Student: The target is a PX domain-containing protein: MSKQLAGELARFYTVTEPQRHPQGYTVYKVTARIVSRRNPEEVQEIVVWKRYSDFKKLHKDLWQIHKNVYKHTELFPPFAKAIVFGRFDESVIKERRQCAEDLLQFSANIPALYKSKQFEDFFKVR

The starting nanobody, numbered sequentially like the target, is: EVQLVESGGGLVQPGGSLTLSCAASGFTFSTSLMAWYRQAPGKKRELVAGIFRSGTTVYDDSVKGRFTISRDNAKNSVYLQMNSLRAEDTAVYYCARIVFIDDHSYKSVWGQGTLVTVSS

Computed backbone of the complex, before any changes:
């Protein structure tokens, strides 16, 4: 079964379009698409732009929730290390994008994670 | 309908190498979290390695540096390269698709397993 078993909504997350911010860091386009299983034409799409430190904070917050709620934590997605030198290397940007997408998509399968204040706040536009 | 078929198990000497394969069908492989587990006689099933849709991997500490999990989305396949095998690696190895995580467990679909015996 390739579908999520988490109810009537399907949640899809992508992390794309790394861009250099004028202040010297990379920002990533985070797209959340939330689709009603009953009415697939009803799509809620949320786009936010986030940097490495935003993902790292989210990863930390979601780890705390996951470990406190679940007995088995061995498949919680790892996250890319903080790097000052070489942070604009394509390999570092690619790794960060991949880890961020893994974290978001893993969380989409877990109500305790995707319904958390921390996850919801991540997608709030300021 | 979901099928996971492991192959590549066998008898191998300590220090030897073996490659396990898992052919998957009946689901969208390229977006799935896949894993290898193993179960030795009289012991509980334990995670060996996992691979995320992106190709990011996780390993149990007992196999880090010796085992490598990989995936080929074009072939709907997951592999486990096992090097420097030890007697303690003797187990039935299971390919798993992680379906979702509920309150207390990862829910998985399992293959039928392939036996690896490390013995002189």
């Amino acid at each position: 079964m390739s579908k999520q078993l988490a109810g009537e909504l399907a949640r899809f997350y992508t992390v794309t379009e790394p861009q250099r911010h004028p202040q010297g860091y990379t920002v990533y386009k985070v797209t959340a698409r939330i689709v009603s299983r009953r009415n697939p034409e009803e799509v809620q799409e949320i786009v936010v732009w986030k940097r490495y430190s935003d993902f790292k904070k989210l990863h930390k917050d979601l780890w705390q929730i996951h470990k406190n709620v679940y007995k088995h934590t061995e498949l919680f997605p790892p996250f890319a290390k903080a790097i000052v030198f070489g942070r604009f290397d394509e390999s570092v940007i690619k790794e960060r994008r991949q880890c961020a997408e893994d974290l978001l998509q893993f969380s989409a399968n877990i109500p305790a994670l995707y319904k958390s204040k921390q996850f919801e706040d991540f997608f709030k536009v300021r | 309908e979901v099928q996971l078929v492991e192959s590549g198990g066998g008898l191998v000497q300590p220090g030897g190498s073996l490659t396990l394969s898992c052919a998957a069908s009946g689901f969208t492989f390229s977006t799935s979290l896949m894993a290898w587990y193993r179960q030795a006689p009289g012991k509980k099933r334990e995670l060996v390695a996992g691979i995320f849709r992106s190709g990011t991997t996780v390993y149990d500490d007992s196999v880090k540096g010796r085992f490598t999990i990989s995936r080929d989305n074009a072939k709907n396949s997951v592999y486990l390269q096992m090097n420097s095998l030890r007697a303690e690696d003797t187990a039935v190895y299971y390919c798993a698709r992680i379906v979702f995580i509920d309150d207390h467990s990862y829910k998985s679909v399992w293959g039928q397993g392939t036996l690896v015996t490390v013995s002189s």

Tutor: All structures here are computed, and the outcomes reflect predicted interface scores, not measured affinities.

Student: The first trial is T57A/H104G. In CDR2, Thr57 grazes target Pro78; in CDR3, His104 brushes target Val69, Tyr70 and Lys71. What happens?

Tutor: It is a large predicted gain, and this becomes the template. Ala57 still grazes Pro78, while Gly104 lies lightly against target Tyr70, Asn109, Ile110 and Pro111. Glycine may let the loop settle more comfortably, but neither replacement can be credited alone.

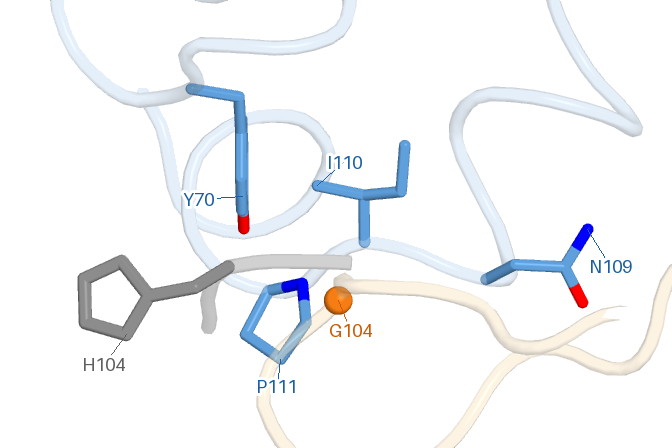
H104G beside target Tyr70, Asn109, Ile110 and Pro111 (blue), with the old binder laid onto the new pose, the old residue gray and the new orange. The close-ups each come from a single predicted structure, whose polar contacts are dashed; a bond that most other predictions lack is treated as absent in the text.

Student: What about Y106K? In CDR3, Tyr106 rests against target Leu75.

Tutor: The variant is far inferior by the score. Lys106 meets target His72 and forms a salt bridge with Glu74, but leaves Leu75, and binder Asp103 loses its backbone hydrogen bond to target Tyr70. An exposed charge pair probably cannot make up for uncovering a hydrophobic residue.

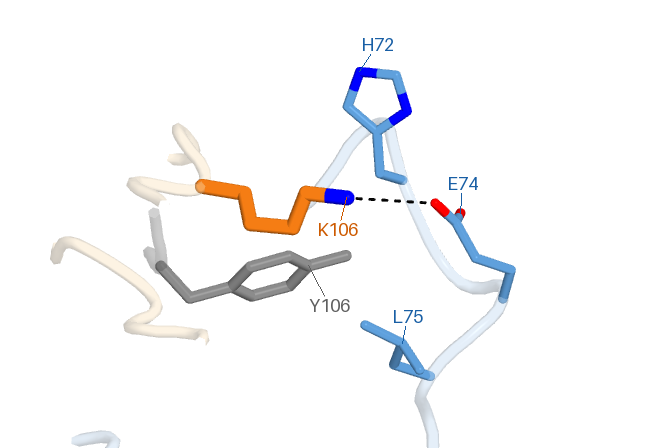
Y106K with target His72, Glu74 and Leu75.

Student: S108P changes a CDR3 serine that has no lasting contact with the target. Does it matter?

Tutor: It brings a predicted gain, so Pro108 joins the template. Proline makes no steady contact either, leaving the result unexplained by contacts. It may restrict the loop to a useful shape.

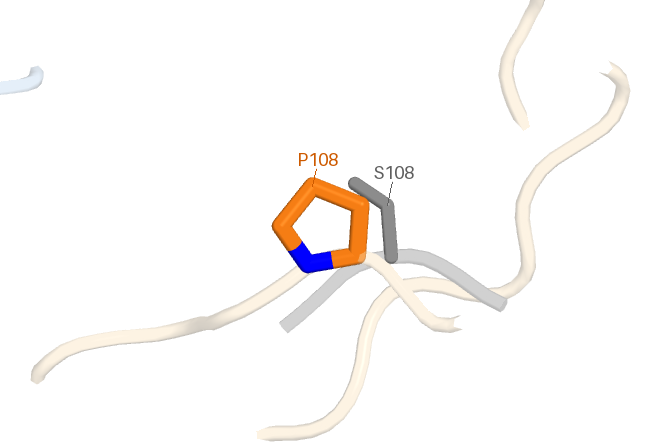
S108P, with no target residue close enough to draw.

Student: And S54M, where Ser54 in CDR2 hydrogen-bonds to target Asp102?

Tutor: This is predicted to bind more tightly and is carried forward. Met54 lies against Gln98, Glu101 and Asp102 on a target helix, with backbone hydrogen bonds to Gln98 and Asp102. The backbones of binder Arg53 and Gly55 now bond to Asp102 too. Better seating of the whole turn may matter more than methionine's length.

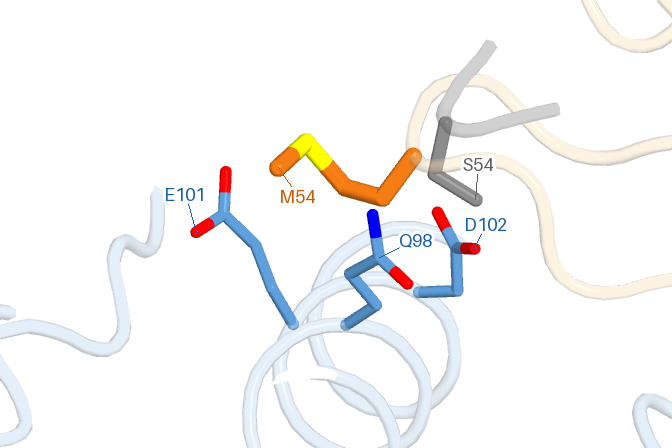
S54M with target Gln98, Glu101 and Asp102.

Student: Next door, Arg53 touches target Gln105 and bonds to Asp102 through its backbone. How does R53D fare?

Tutor: It gives a predicted loss. Asp53 keeps the backbone bond but gives up Gln105 and puts a negative charge near Asp102. Repulsion between the carboxylates is the likely cause.

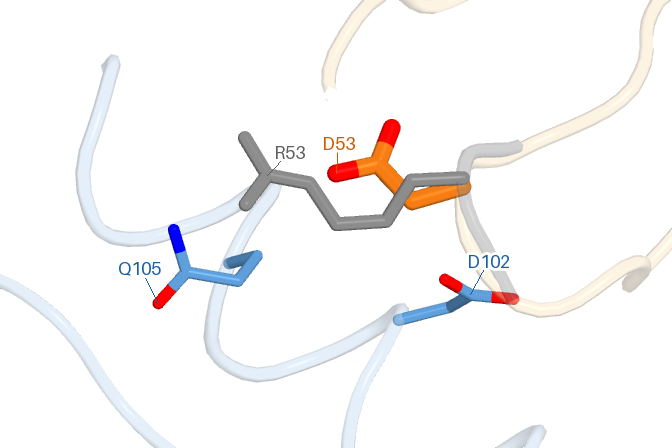
R53D with target Asp102 and Gln105.

Student: L33D/Y106F alters Leu33 in CDR1, which skims target Leu75, and binder Tyr106, which covers Leu75 and now hydrogen-bonds to target Glu74. What follows?

Tutor: A large predicted loss. The modelled placement is too uncertain for new contacts to be read. Aspartate brings charge toward a hydrophobic spot, and phenylalanine lacks tyrosine's hydroxyl, so either could contribute.

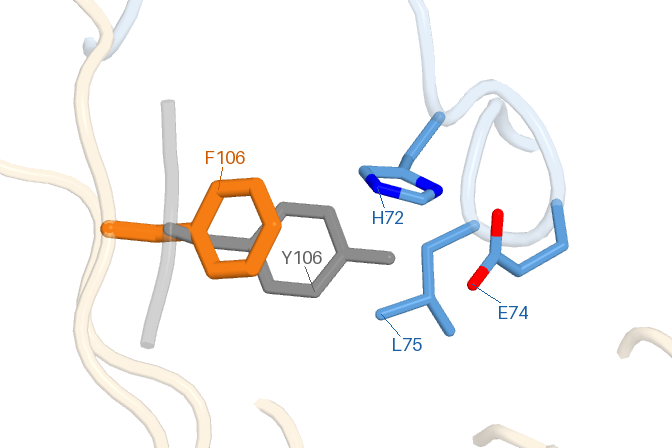
Y106F, with the variant laid onto the earlier design's pose beside target His72, Glu74 and Leu75.

Student: Binder Asp103 makes a backbone hydrogen bond to target Tyr70. What does D103N do?

Tutor: The score is essentially unchanged, and the template keeps aspartate. Asn103 makes the same bond, which presumably has little need of a charged side chain.

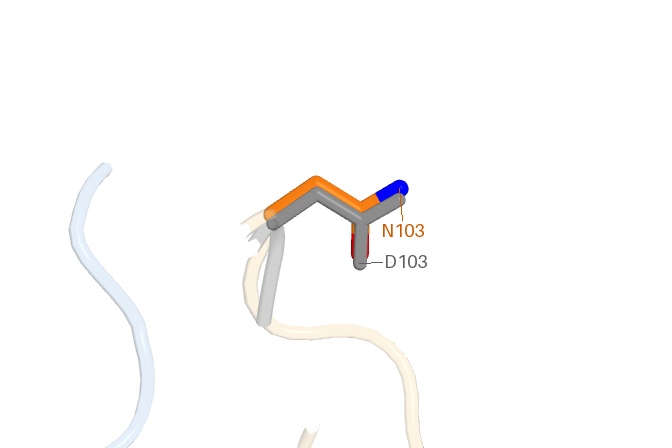
D103N, with no target residue drawn.

Student: How about F100W? Phe100 in CDR3 sits against target Phe106, Asn109 and Ile110.

Tutor: The two are about level by the score, so Phe100 stays. Trp100 touches the same residues, suggesting that this patch accepts a larger ring without rewarding it.

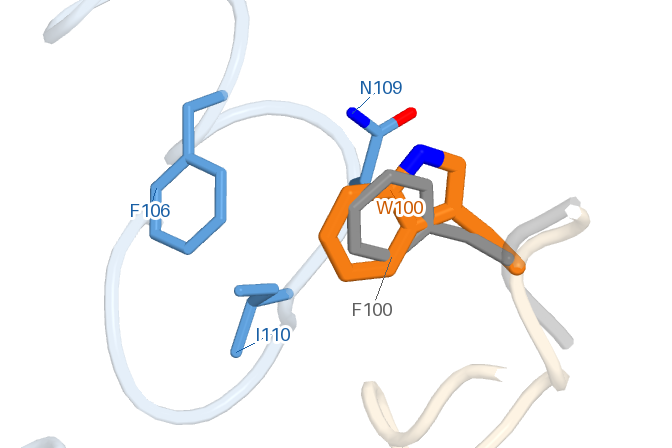
F100W with target Phe106, Asn109 and Ile110.

Student: In M54S/V58I, binder Met54 starts against target Gln98, Glu101 and Asp102, and Val58 in CDR2 against target Leu75 and Pro78. What is the result?

Tutor: The pair is predicted to bind more weakly. Ile58 keeps valine's contacts. Ser54 touches Gln98 and hydrogen-bonds to Asp102, but the backbone bonds from binder Arg53 and Gly55 disappear. That points to serine, consistent with S54M, although an isoleucine effect is not excluded.

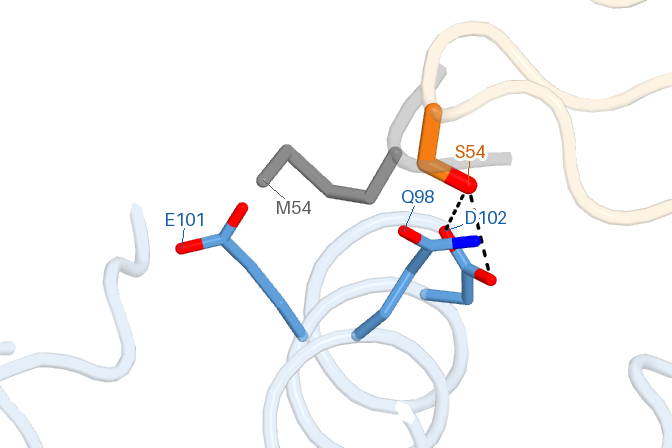
M54S with target Gln98, Glu101 and Asp102.

Student: Phe52 in CDR2 nestles against target Pro77, Asp102 and Phe106. What comes of F52Y?

Tutor: Neither a clear predicted gain nor a loss, so the template stands. Tyr52 keeps those contacts and hydrogen-bonds to the backbone of target Leu75, while binder Val58 loses touch with Leu75. The new bond may only repay the cost of taking the hydroxyl out of water.

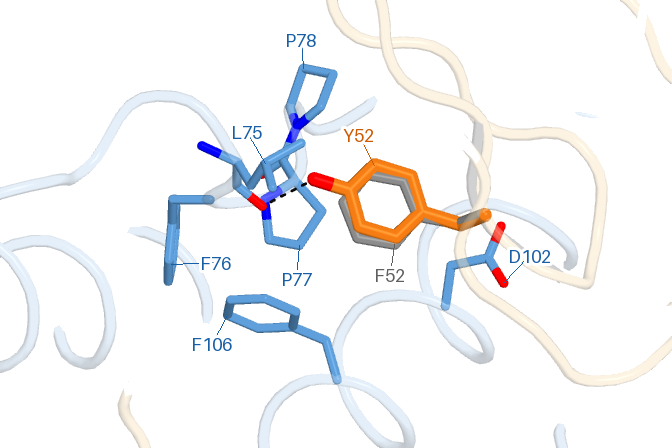
F52Y with target Leu75, Pro77, Asp102 and Phe106.

Student: And F52H, replacing that same phenylalanine against target Pro77, Asp102 and Phe106?

Tutor: It roughly ties by the score and is not adopted. His52 retains those contacts and also bonds to the backbone of target Leu75. A flat ring seems to be the useful shared feature, with some polarity tolerated.

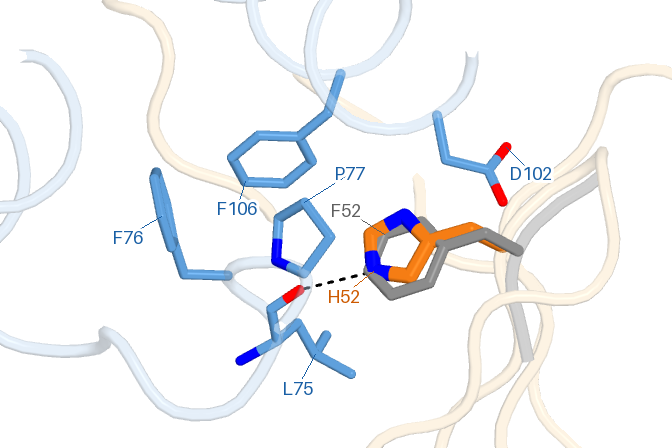
F52H with target Leu75, Pro77, Asp102 and Phe106.

Student: F52Y/M54S changes both the binder's ring beside target Pro77 and its methionine along target Gln98, Glu101 and Asp102. How does it compare?

Tutor: It is inferior by the score. Tyr52 again bonds to target Leu75, and Ser54 to Asp102, but binder Arg53, Gly55 and Thr56 lose their backbone bonds to Asp102. Since F52Y alone is neutral, serine is the likely cause.

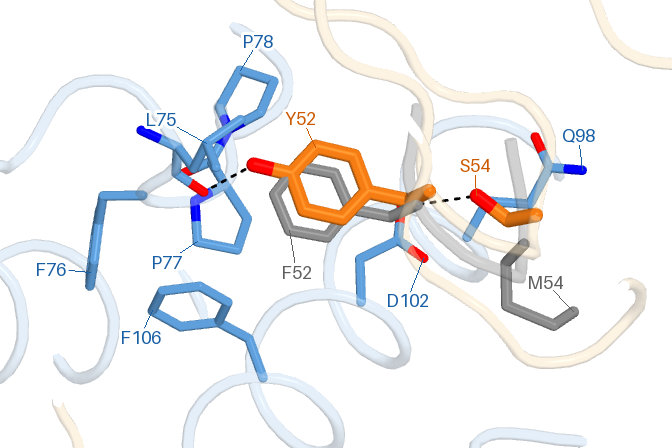
F52Y/M54S with target Leu75, Pro77, Pro78, Gln98 and Asp102.

Student: What of F52W/G104V? Binder Phe52 contacts target Pro77, Asp102 and Phe106, while binder Gly104 just reaches target Tyr70 and Asn109 through Pro111.

Tutor: This variant is predicted to bind far more weakly. Trp52 keeps the ring contacts and bonds to the backbone of target Leu75. Val104 forms a backbone-to-backbone bond with target Lys71, and neighbouring CDR3 contacts shift, with Asp103 losing its bond to Tyr70. Valine may distort the loop, or tryptophan may crowd its site; the trial cannot separate them.

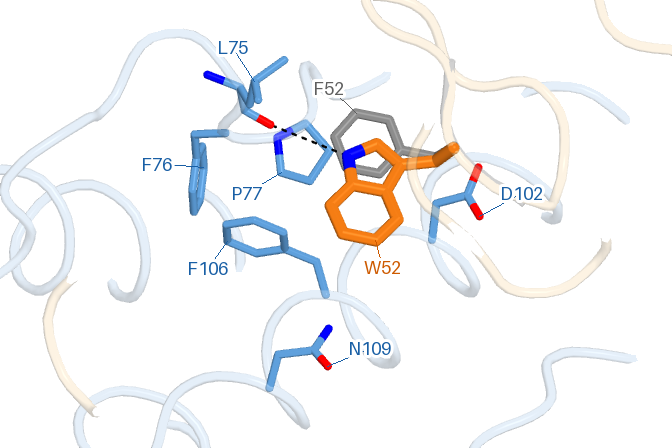
F52W with target Leu75, Pro77, Asp102 and Phe106.

Student: R53P/M54A replaces binder Arg53, against target Gln105, and binder Met54, against target Gln98, Glu101 and Asp102. Both backbones bond to Asp102. What happens?

Tutor: There is little predicted change, and the template is retained. Pro53, lacking an amide hydrogen, only brushes Asp102. Ala54 still touches Gln98 and keeps the backbone bonds to Gln98 and Asp102. The long side chains appear dispensable in this pairing, though the replacements could offset each other.

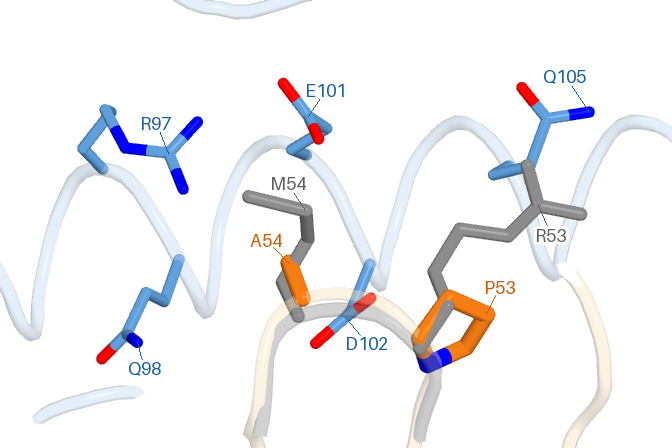
R53P/M54A with target Gln98, Glu101, Asp102 and Gln105.

Student: How does Y106L do, given that binder Tyr106 bonds to target Glu74 and covers Leu75?

Tutor: It comes out about even by the score, and tyrosine stays. Leu106 drops the hydrogen bond but still covers Leu75. Set beside the lysine result, this suggests that hydrophobic contact is the position's main job.

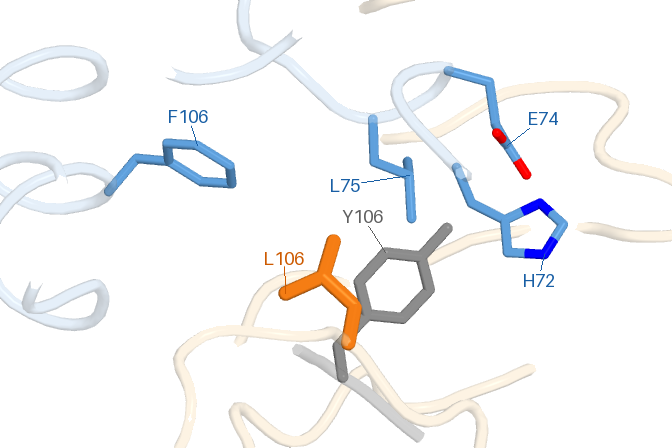
Y106L with target His72, Glu74, Leu75 and Phe106.

Student: And F100T, at the binder ring that spans target Phe106, Asn109 and Ile110?

Tutor: That is a predicted loss. Thr100 reaches only Asn109, and binder Arg53 loses its backbone bond to target Asp102. Threonine is probably too small and polar for a patch that phenylalanine and tryptophan both cover.

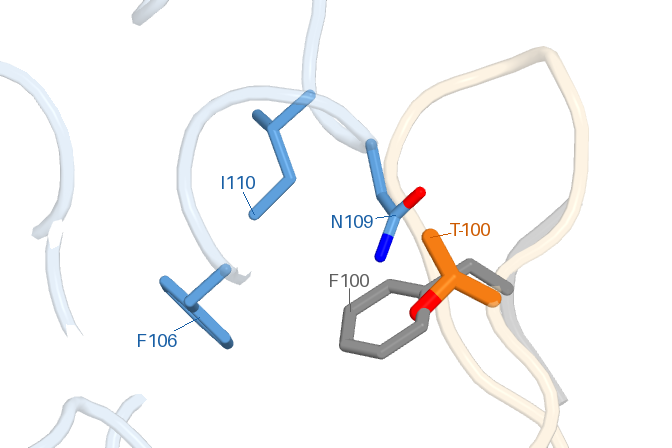
F100T with target Phe106, Asn109 and Ile110.

Student: Which design ranks best overall?

Tutor: The template carrying S54M/T57A/H104G/S108P, which has a confidently predicted interface and is far superior to the start by the score: EVQLVESGGGLVQPGGSLTLSCAASGFTFSTSLMAWYRQAPGKKRELVAGIFRMGTAVYDDSVKGRFTISRDNAKNSVYLQMNSLRAEDTAVYYCARIVFIDDGSYKPVWGQGTLVTVSS

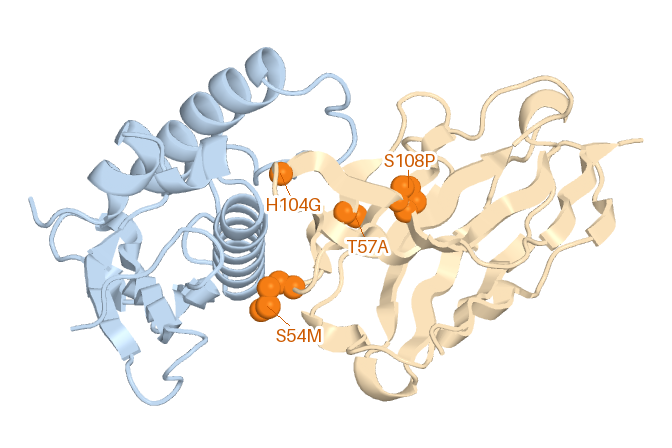
The final complex, with the target pale blue, the binder pale orange and the side chains that differ from the start as orange spheres.

Student: So what does this target want from a binder?

Tutor: The predictions favor a CDR2 turn whose backbone, from Arg53 to Thr56, hydrogen-bonds to target Asp102. Methionine suits binder position 54, as does alanine when paired with Pro53. Position 52 does comparably with phenylalanine, tyrosine or histidine, and position 100 prefers a large aromatic over target Phe106 and Ile110.

They also favor hydrophobic cover for target Leu75, supplied by binder Leu47, Val58, Ile98 and tyrosine or leucine at 106. Pro108 and the Ala57/Gly104 pair are worth keeping in the binder, perhaps for loop shape.

They disfavor binder Asp53, Ser54, Thr100 and Lys106, along with the pairs L33D/Y106F and F52W/G104V. Preserving the backbone bonds and hydrophobic cover appears to count for more than adding an isolated hydrogen bond or salt bridge.